Interviewer: What are we starting with, and how does it sit on the target?

Designer: The target is an archaeal DUF1805 domain-containing protein, and the binder is an 82-residue minibinder that initially has no reliable placement on it. Every structure and binding outcome here is computed, not measured.

Interviewer: The target sequence is MVFIEQIKLKGGIALGLKFEMQHASLIVVKAERGFVMCGYLDISTAEKLGDVAVRVSGVNTFEDVLTAEVKSITPQAKELGITLGMRAKDALELMF

The starting binder is SESFFREFLNEMRDMFSEVFREVFSSSDPEVKDEFESLMSEFESAVSSVTDEEDAFRIAFRFTIRFLDVVESILSSESRRRR

Predicted structure:
């Protein structure tokens, strides 16, 4: 089952996608310059590609993502001022 | 397991196409060309998938690219002036 949603934030509109699989979900919230990814995926690929990316865990809804703590970041995300433990909503605001 | 990979990728393709049809039916021709190019590249990547890890990475990467196209469409609509 697939869900796509616009998420209005202070800096702009982010796009959320949730793809439900049998025992796991792919969930992403993408802003203009980067994105938040779920803990299902290894952030090392995003790092190799030079993405502005952060990873969260324990999330099932777009609201869960916005309130979750950042667990991993890519170097490019760090350059924008994003830090571990930051709320993903705040990290997304730095990606507009 | 091959059946699972193919079903997963097919659902993504169908979802991308459905969103494009419903939201961007009157899109700028350049954005339409960009979407069609993306879908062609997606099909090519799917044809060379060999395992579950590659399939999921392809799916995730193309999701990001698809959302980039969606953002481009929404921006071009707001920049249009008359």
């Amino acid at each position: 089952m697939v869900f796509i949603e616009q998420i209005k934030l202070k800096g702009g509109i982010a796009l959320g996608l949730k793809f439900e699989m049998q025992h796991a979900s792919l969930i992403v919230v993408k802003a203009e310059r980067g994105f938040v990814m779920c803990g299902y995926l290894d952030i090392s690929t995003a790092e190799k590609l030079g993405d502005v990316a952060v990873r969260v865990s324990g999330v099932n809804t777009f609201e869960d993502v916005l309130t979750a703590e950042v667990k991993s970041i890519t170097p490019q995300a760090k350059e924008l001022g994003i830090t571990l433990g930051m709320r993903a909503k705040d990290a997304l605001e730095l990606m507009f | 397991s091959e059946s699972f990979f193919r079903e997963f990728l097919n659902e993504m393709r169908d979802m991308f196409s459905e969103v494009f049809r419903e939201v961007f039916s009157s899109s700028d021709p350049e954005v339409k060309d960009e979407f069609e190019s993306l879908m062609s590249e997606f099909e090519s990547a799917v044809s060379s998938v060999t395992d579950e890890e590659d399939a999921f990475r392809i799916a995730f990467r193309f999701t990001i690219r698809f959302l980039d196209v969606v953002e481009s469409i929404l921006s071009s609509e707001s920049r249009r002036r008359r």

Give a verdict on the first trial, F56Q/V70L: tighter, looser or the same?

Designer: Tighter, as predicted, and a defined pose emerges. In binder helix 3, Q56 hydrogen-bonds to the backbone of target Y40 and D42, which phenylalanine's side chain cannot do, while L70 meets target I4 and L15. Either substitution could be responsible. This becomes the reference, the design to beat.

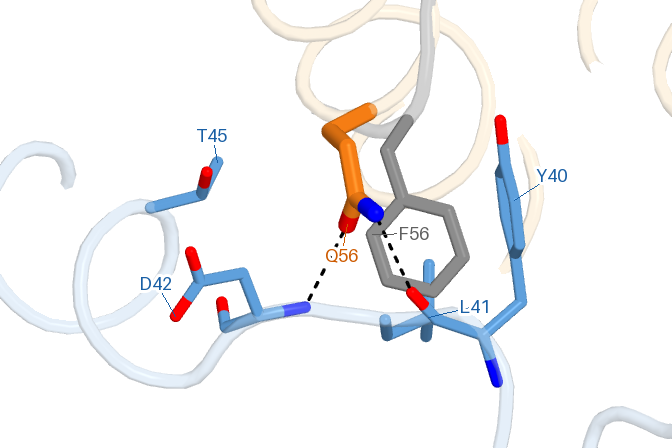
F56Q near target Y40, L41 and D42, with the old binder overlaid on the new pose; old side chains are gray, new ones orange and target residues blue. In every panel, a dashed line is a polar contact in that particular model; a bond that most other predictions lack is treated as absent in the text.

Interviewer: Would dropping M15R mean missing a better binder?

Designer: No, predicted binding declines. In helix 1, methionine lies against target V2 and F19, whereas arginine keeps only V2. Binder E53's salt bridge to target K48 also goes. Lost packing may explain the decline in this setting.

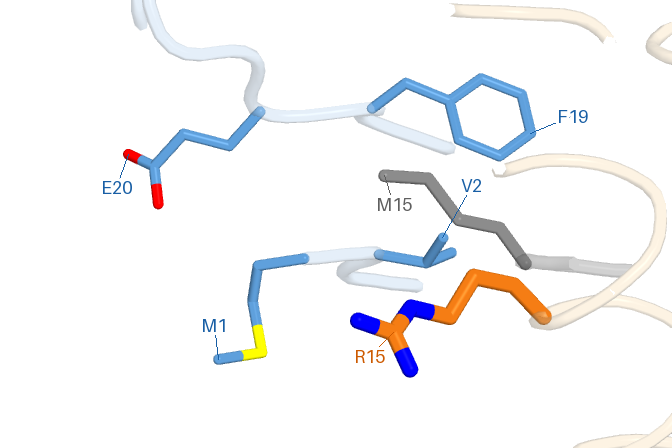
M15R beside target V2 and F19.

Interviewer: How does F8M/M12R alter recognition of the target?

Designer: Predicted recognition is essentially unchanged, so the reference stays. Binder position 8 lets go of target M21, L26 and Y40, and position 12 trades target F19 for glancing contacts. Binder V19 picks up F19, perhaps compensating.

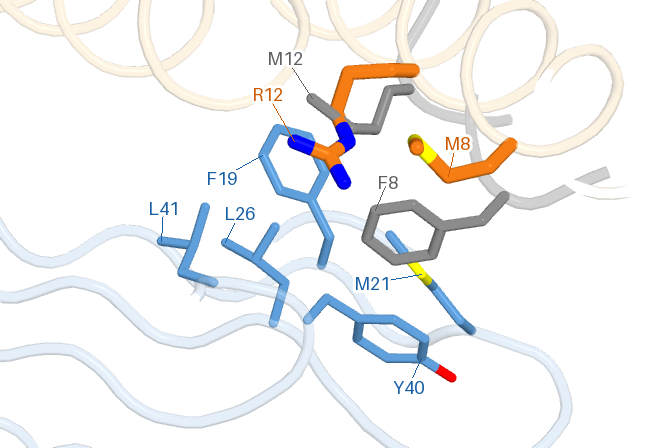
F8M/M12R with target F19, M21, L26 and Y40.

Interviewer: Should E53D/F60L/L67R keep, gain or lose binding?

Designer: It is likely to lose a great deal, and the pose becomes uncertain. Binder E53 pairs with target K48, F60 sits among target F35, M37 and L41, and L67 meets target L15, L17 and K30. Arginine in that greasy patch beside a lysine is a plausible culprit, though not isolated.

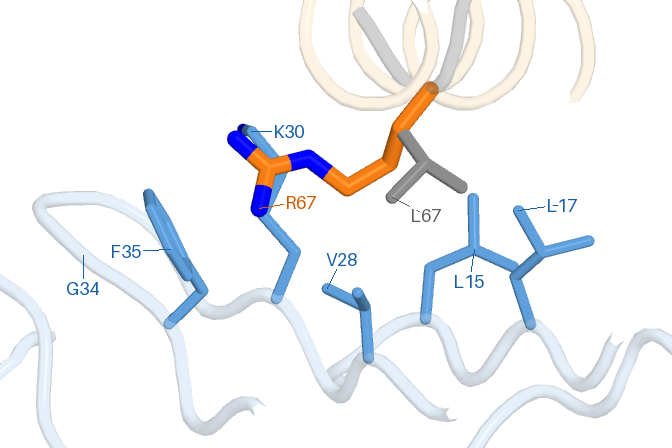
L67R near target L15, L17 and K30, with the variant overlaid on the earlier pose.

Interviewer: Evaluate F8M/L67I against the reference.

Designer: It probably matches the reference and does not replace it. I67 keeps leucine's partners and adds target V28, while M8 retains target M21 and L26 but loses Y40. Both substitutions preserve hydrophobic character, which may be enough.

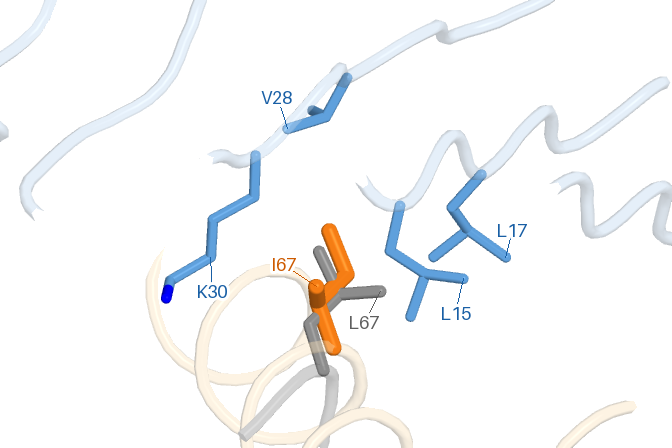
L67I among target L15, L17, V28 and K30.

Interviewer: Is F5I/M15V a weaker or stronger partner?

Designer: Weaker, the prediction suggests. Binder F5 only grazes target Y40, I5 has no lasting contact, and V15 retains target V2 and F19. Those small differences explain little, but elsewhere binder Q56 loses its hydrogen bond to target Y40.

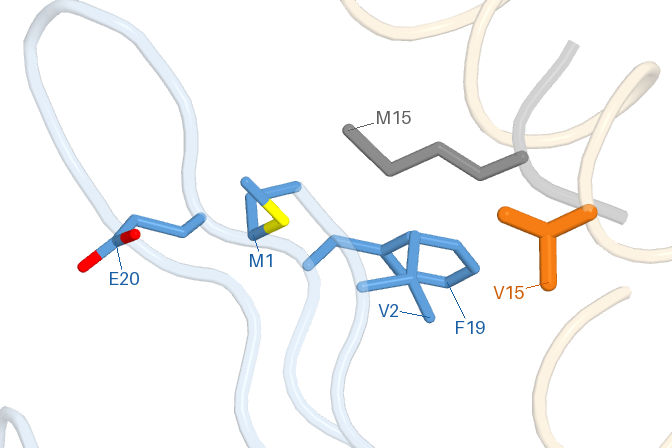
M15V beside target V2 and F19.

Interviewer: Tighter, looser or the same for D68S/L70F/L74I?

Designer: Predicted to be looser, with no dependable pose. Serine cannot reproduce binder D68's salt bridge to target K30. Both leucines rest on target L15, and their replacements may fit it poorly, but the effects cannot be separated.

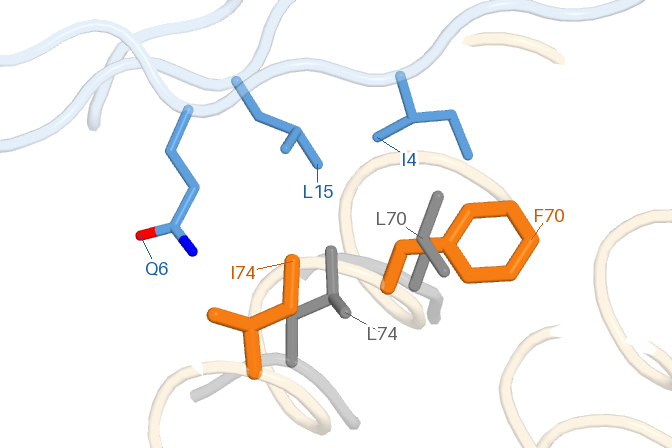
L70F/L74I with target I4, Q6 and L15.

Interviewer: Would I miss a better binder by discarding M15V/E18I/L67I?

Designer: No, predicted binding falls sharply and the placement is unresolved. Binder E18 has no regular partner in this reference, so lost contacts there offer no explanation. L67I is tolerated alongside F8M, which casts suspicion on the two helix 1 substitutions without settling it.

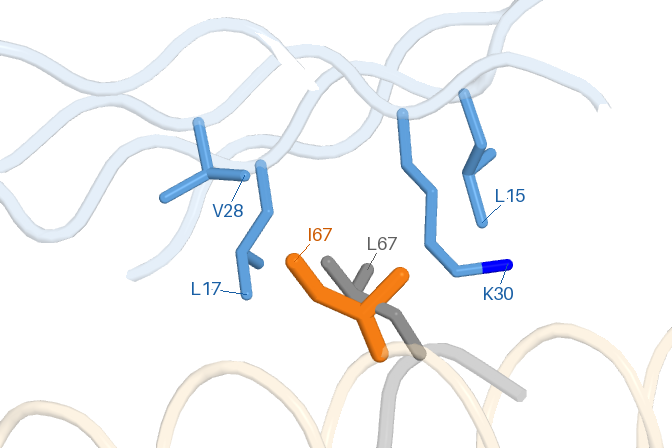
L67I with target L15, L17, V28 and K30.

Interviewer: What does E11Y/E52L/D68W do to recognition?

Designer: It worsens greatly in the prediction, leaving no trustworthy pose. Binder E11 touches target M21, E52 skims target Y40, and D68 pairs with target K30. Replacing three acids with large, uncharged groups may disrupt both fit and charge balance.

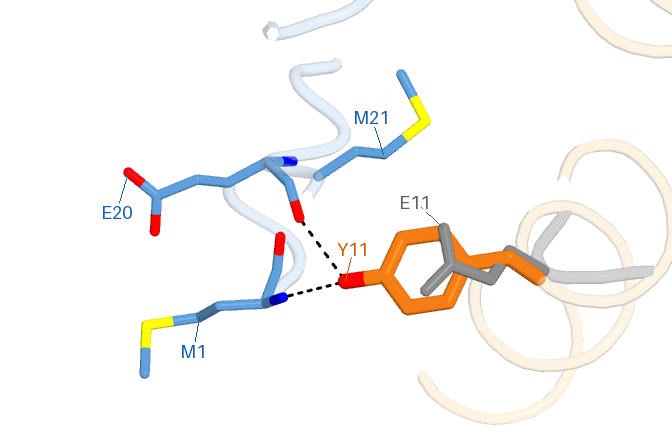
E11Y near target M1, E20 and M21.

Interviewer: Is F60I/T63I/S76D expected to keep, gain or lose binding?

Designer: Likely to gain, and it becomes the reference. In helix 3, I60 gives up target M37 but reaches L49. T63 only brushes target L17, L26 and V28, whereas I63 nestles against them and F19. Replacing a hydroxyl with hydrocarbon plausibly suits that nonpolar strand surface. Position 76 has no stable target contact either way.

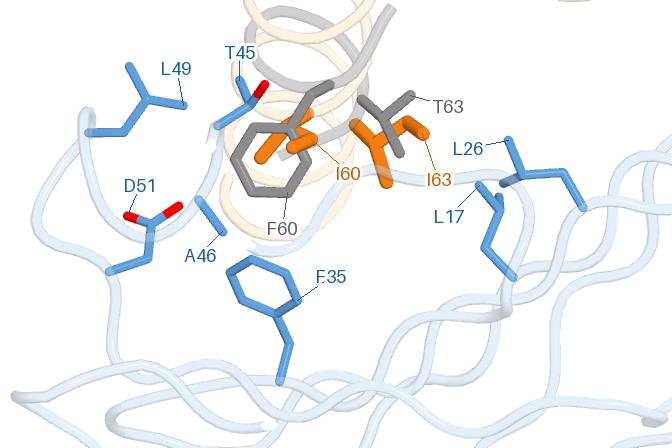
F60I/T63I with target L17, L26, F35 and L49.

Interviewer: How does I63M/L67W compare with that reference?

Designer: It probably underperforms. M63 abandons target L17, F19 and L26, lying instead against V28, F35 and L41. W67 adds a hydrogen bond to target L15's backbone, but binder I64 and E71 lose contacts. The extra bond apparently cannot offset the rearranged packing.

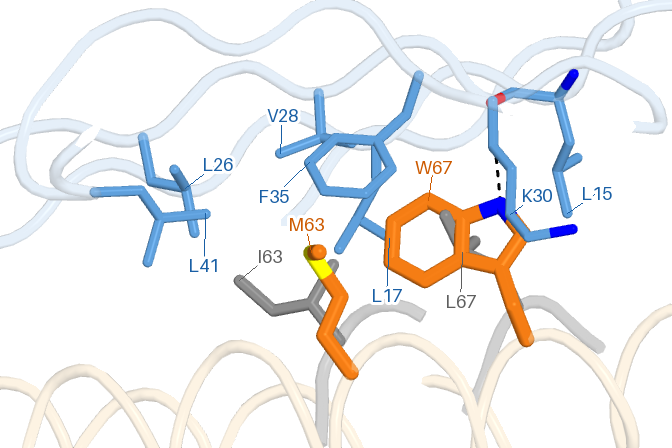
L67W/I63M among target L15, L17, V28 and F35.

Interviewer: Does M15R make this reference a weaker or stronger partner?

Designer: Stronger, by prediction, and it is carried forward. Arginine now keeps both of methionine's partners, target V2 and F19, presumably through its long hydrocarbon stem, and binder V19 regains target I4. The same substitution hurts before F60I/T63I/S76D is present, so its value seems to depend on the surrounding interface.

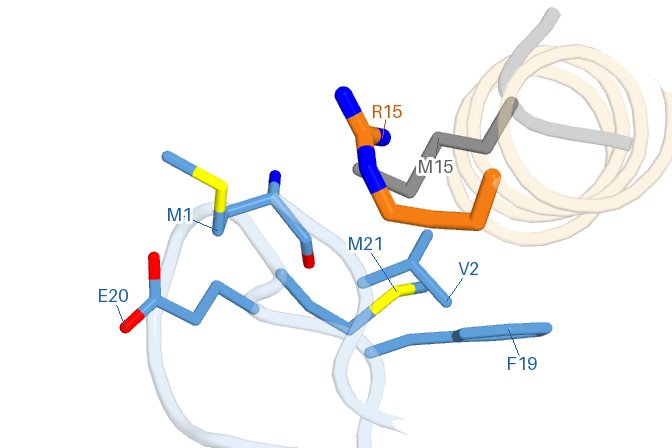
M15R beside target V2, F19 and E20.

Interviewer: What is the verdict on E53N/L74W?

Designer: About the same predicted binding, so the reference stands. N53 forfeits the salt bridge to target K48, while W74 extends leucine's contact with target Q6 to I4 and L15. The loss and gain may cancel.

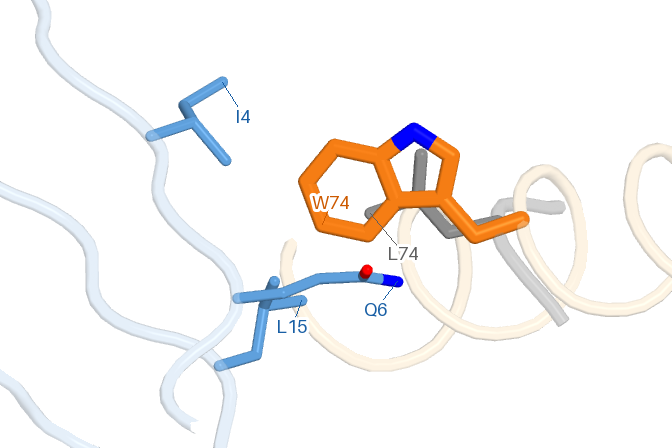
L74W with target I4, Q6 and L15.

Interviewer: I'm tempted to drop E22Q/I64M/L67F. Would I miss anything?

Designer: Yes, it is predicted to bind better and becomes the reference. Q22 gains a hydrogen bond to target V2's backbone, where glutamate has no consistent contact. M64 and F67 keep their predecessors' partners, perhaps filling the space around target K30 more snugly. Binder L70 gains target I4 and L15, although D68 loses its salt bridge. No single substitution can take the credit.

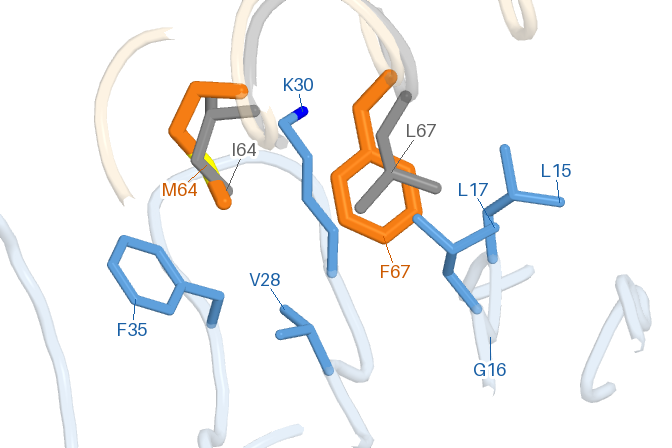
L67F/I64M with target L15, L17, K30 and F35.

Interviewer: How does E18I/V19T affect recognition?

Designer: Predicted recognition worsens. Binder E18 now hydrogen-bonds to target V2's backbone, while I18 makes no lasting contact. T19 keeps target V2 but loses I4 and F19, and binder Q22's hydrogen bond disappears. This edge seems to prefer a polar group at 18 and a nonpolar one at 19.

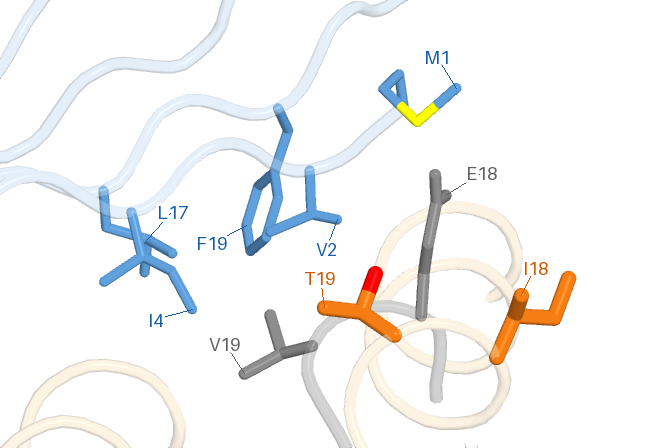
V19T/E18I near target M1, V2, I4 and F19.

Interviewer: Will M12L/F66L likely keep, gain or lose binding?

Designer: A gain is expected, making this the reference. Binder position 12 moves from target L26 to F19. L66 reaches target L17, where phenylalanine has no steady partner, and binder L70 joins it. The leucines may let both helices settle more closely onto the strands.

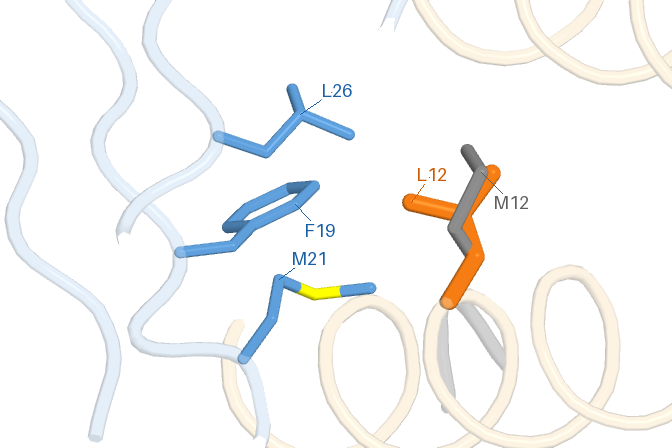
M12L with target F19, M21 and L26.

Interviewer: Evaluate L12I against the reference.

Designer: It probably matches it and is not adopted. Isoleucine touches target L26 instead of F19, and binder L66 and L70 lose target L17, while binder E18 gains contacts with target M1 and V2. These shifts appear to balance.

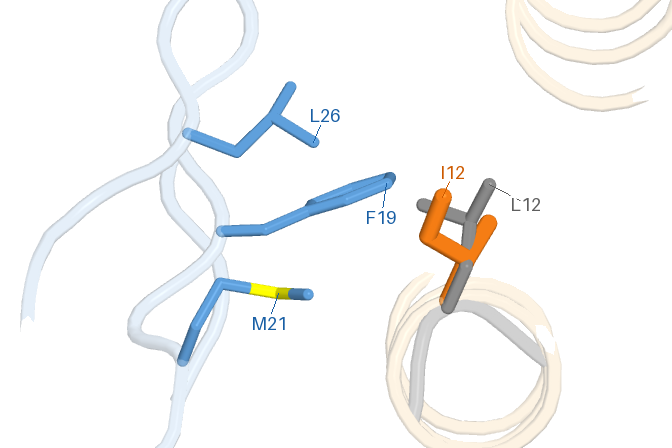
L12I with target F19, M21 and L26.

Interviewer: Which design is best overall?

Designer: The one carrying F56Q/V70L, F60I/T63I/S76D, M15R, E22Q/I64M/L67F and M12L/F66L. It is predicted to bind far better than the start, with a well-defined interface.

Its sequence is SESFFREFLNELRDRFSEVFRQVFSSSDPEVKDEFESLMSEFESAVSSVTDEEDAQRIAIRFIMRLFDVLESILSDESRRRR

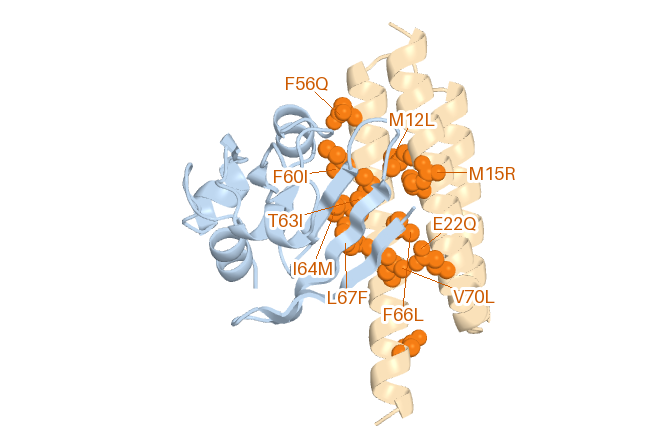
The final complex, with the target pale blue, the binder pale orange and side chains differing from the start as orange spheres.

Interviewer: What does this target want from a binder?

Designer: The predictions favor two helices presenting a broad hydrophobic face. In helix 1, binder L12, F16, V19 and the stem of R15 gather around target F19, with F8 covering target M21, L26 and Y40. In helix 3, binder I60 meets target L41 and L49, M64 meets target F35, and L66, F67, L70 and L74 line the patch around target L15 and L17. Isoleucine at 63 belongs to a favorable combination, though it has no steady contact in the final model.

Around the edges, they favor polar side chains that bond to the target's backbone, at binder 11, 18, 22 and 56. Binder E53 and E71 pair with target K48 and K30, though individual salt bridges seem expendable.

Combinations that put charge at 67, polarity at 19, isoleucine at 18 or valine at 15 fare poorly and are best avoided, with the caution that none is tested alone and that a substitution's effect can reverse as the interface changes.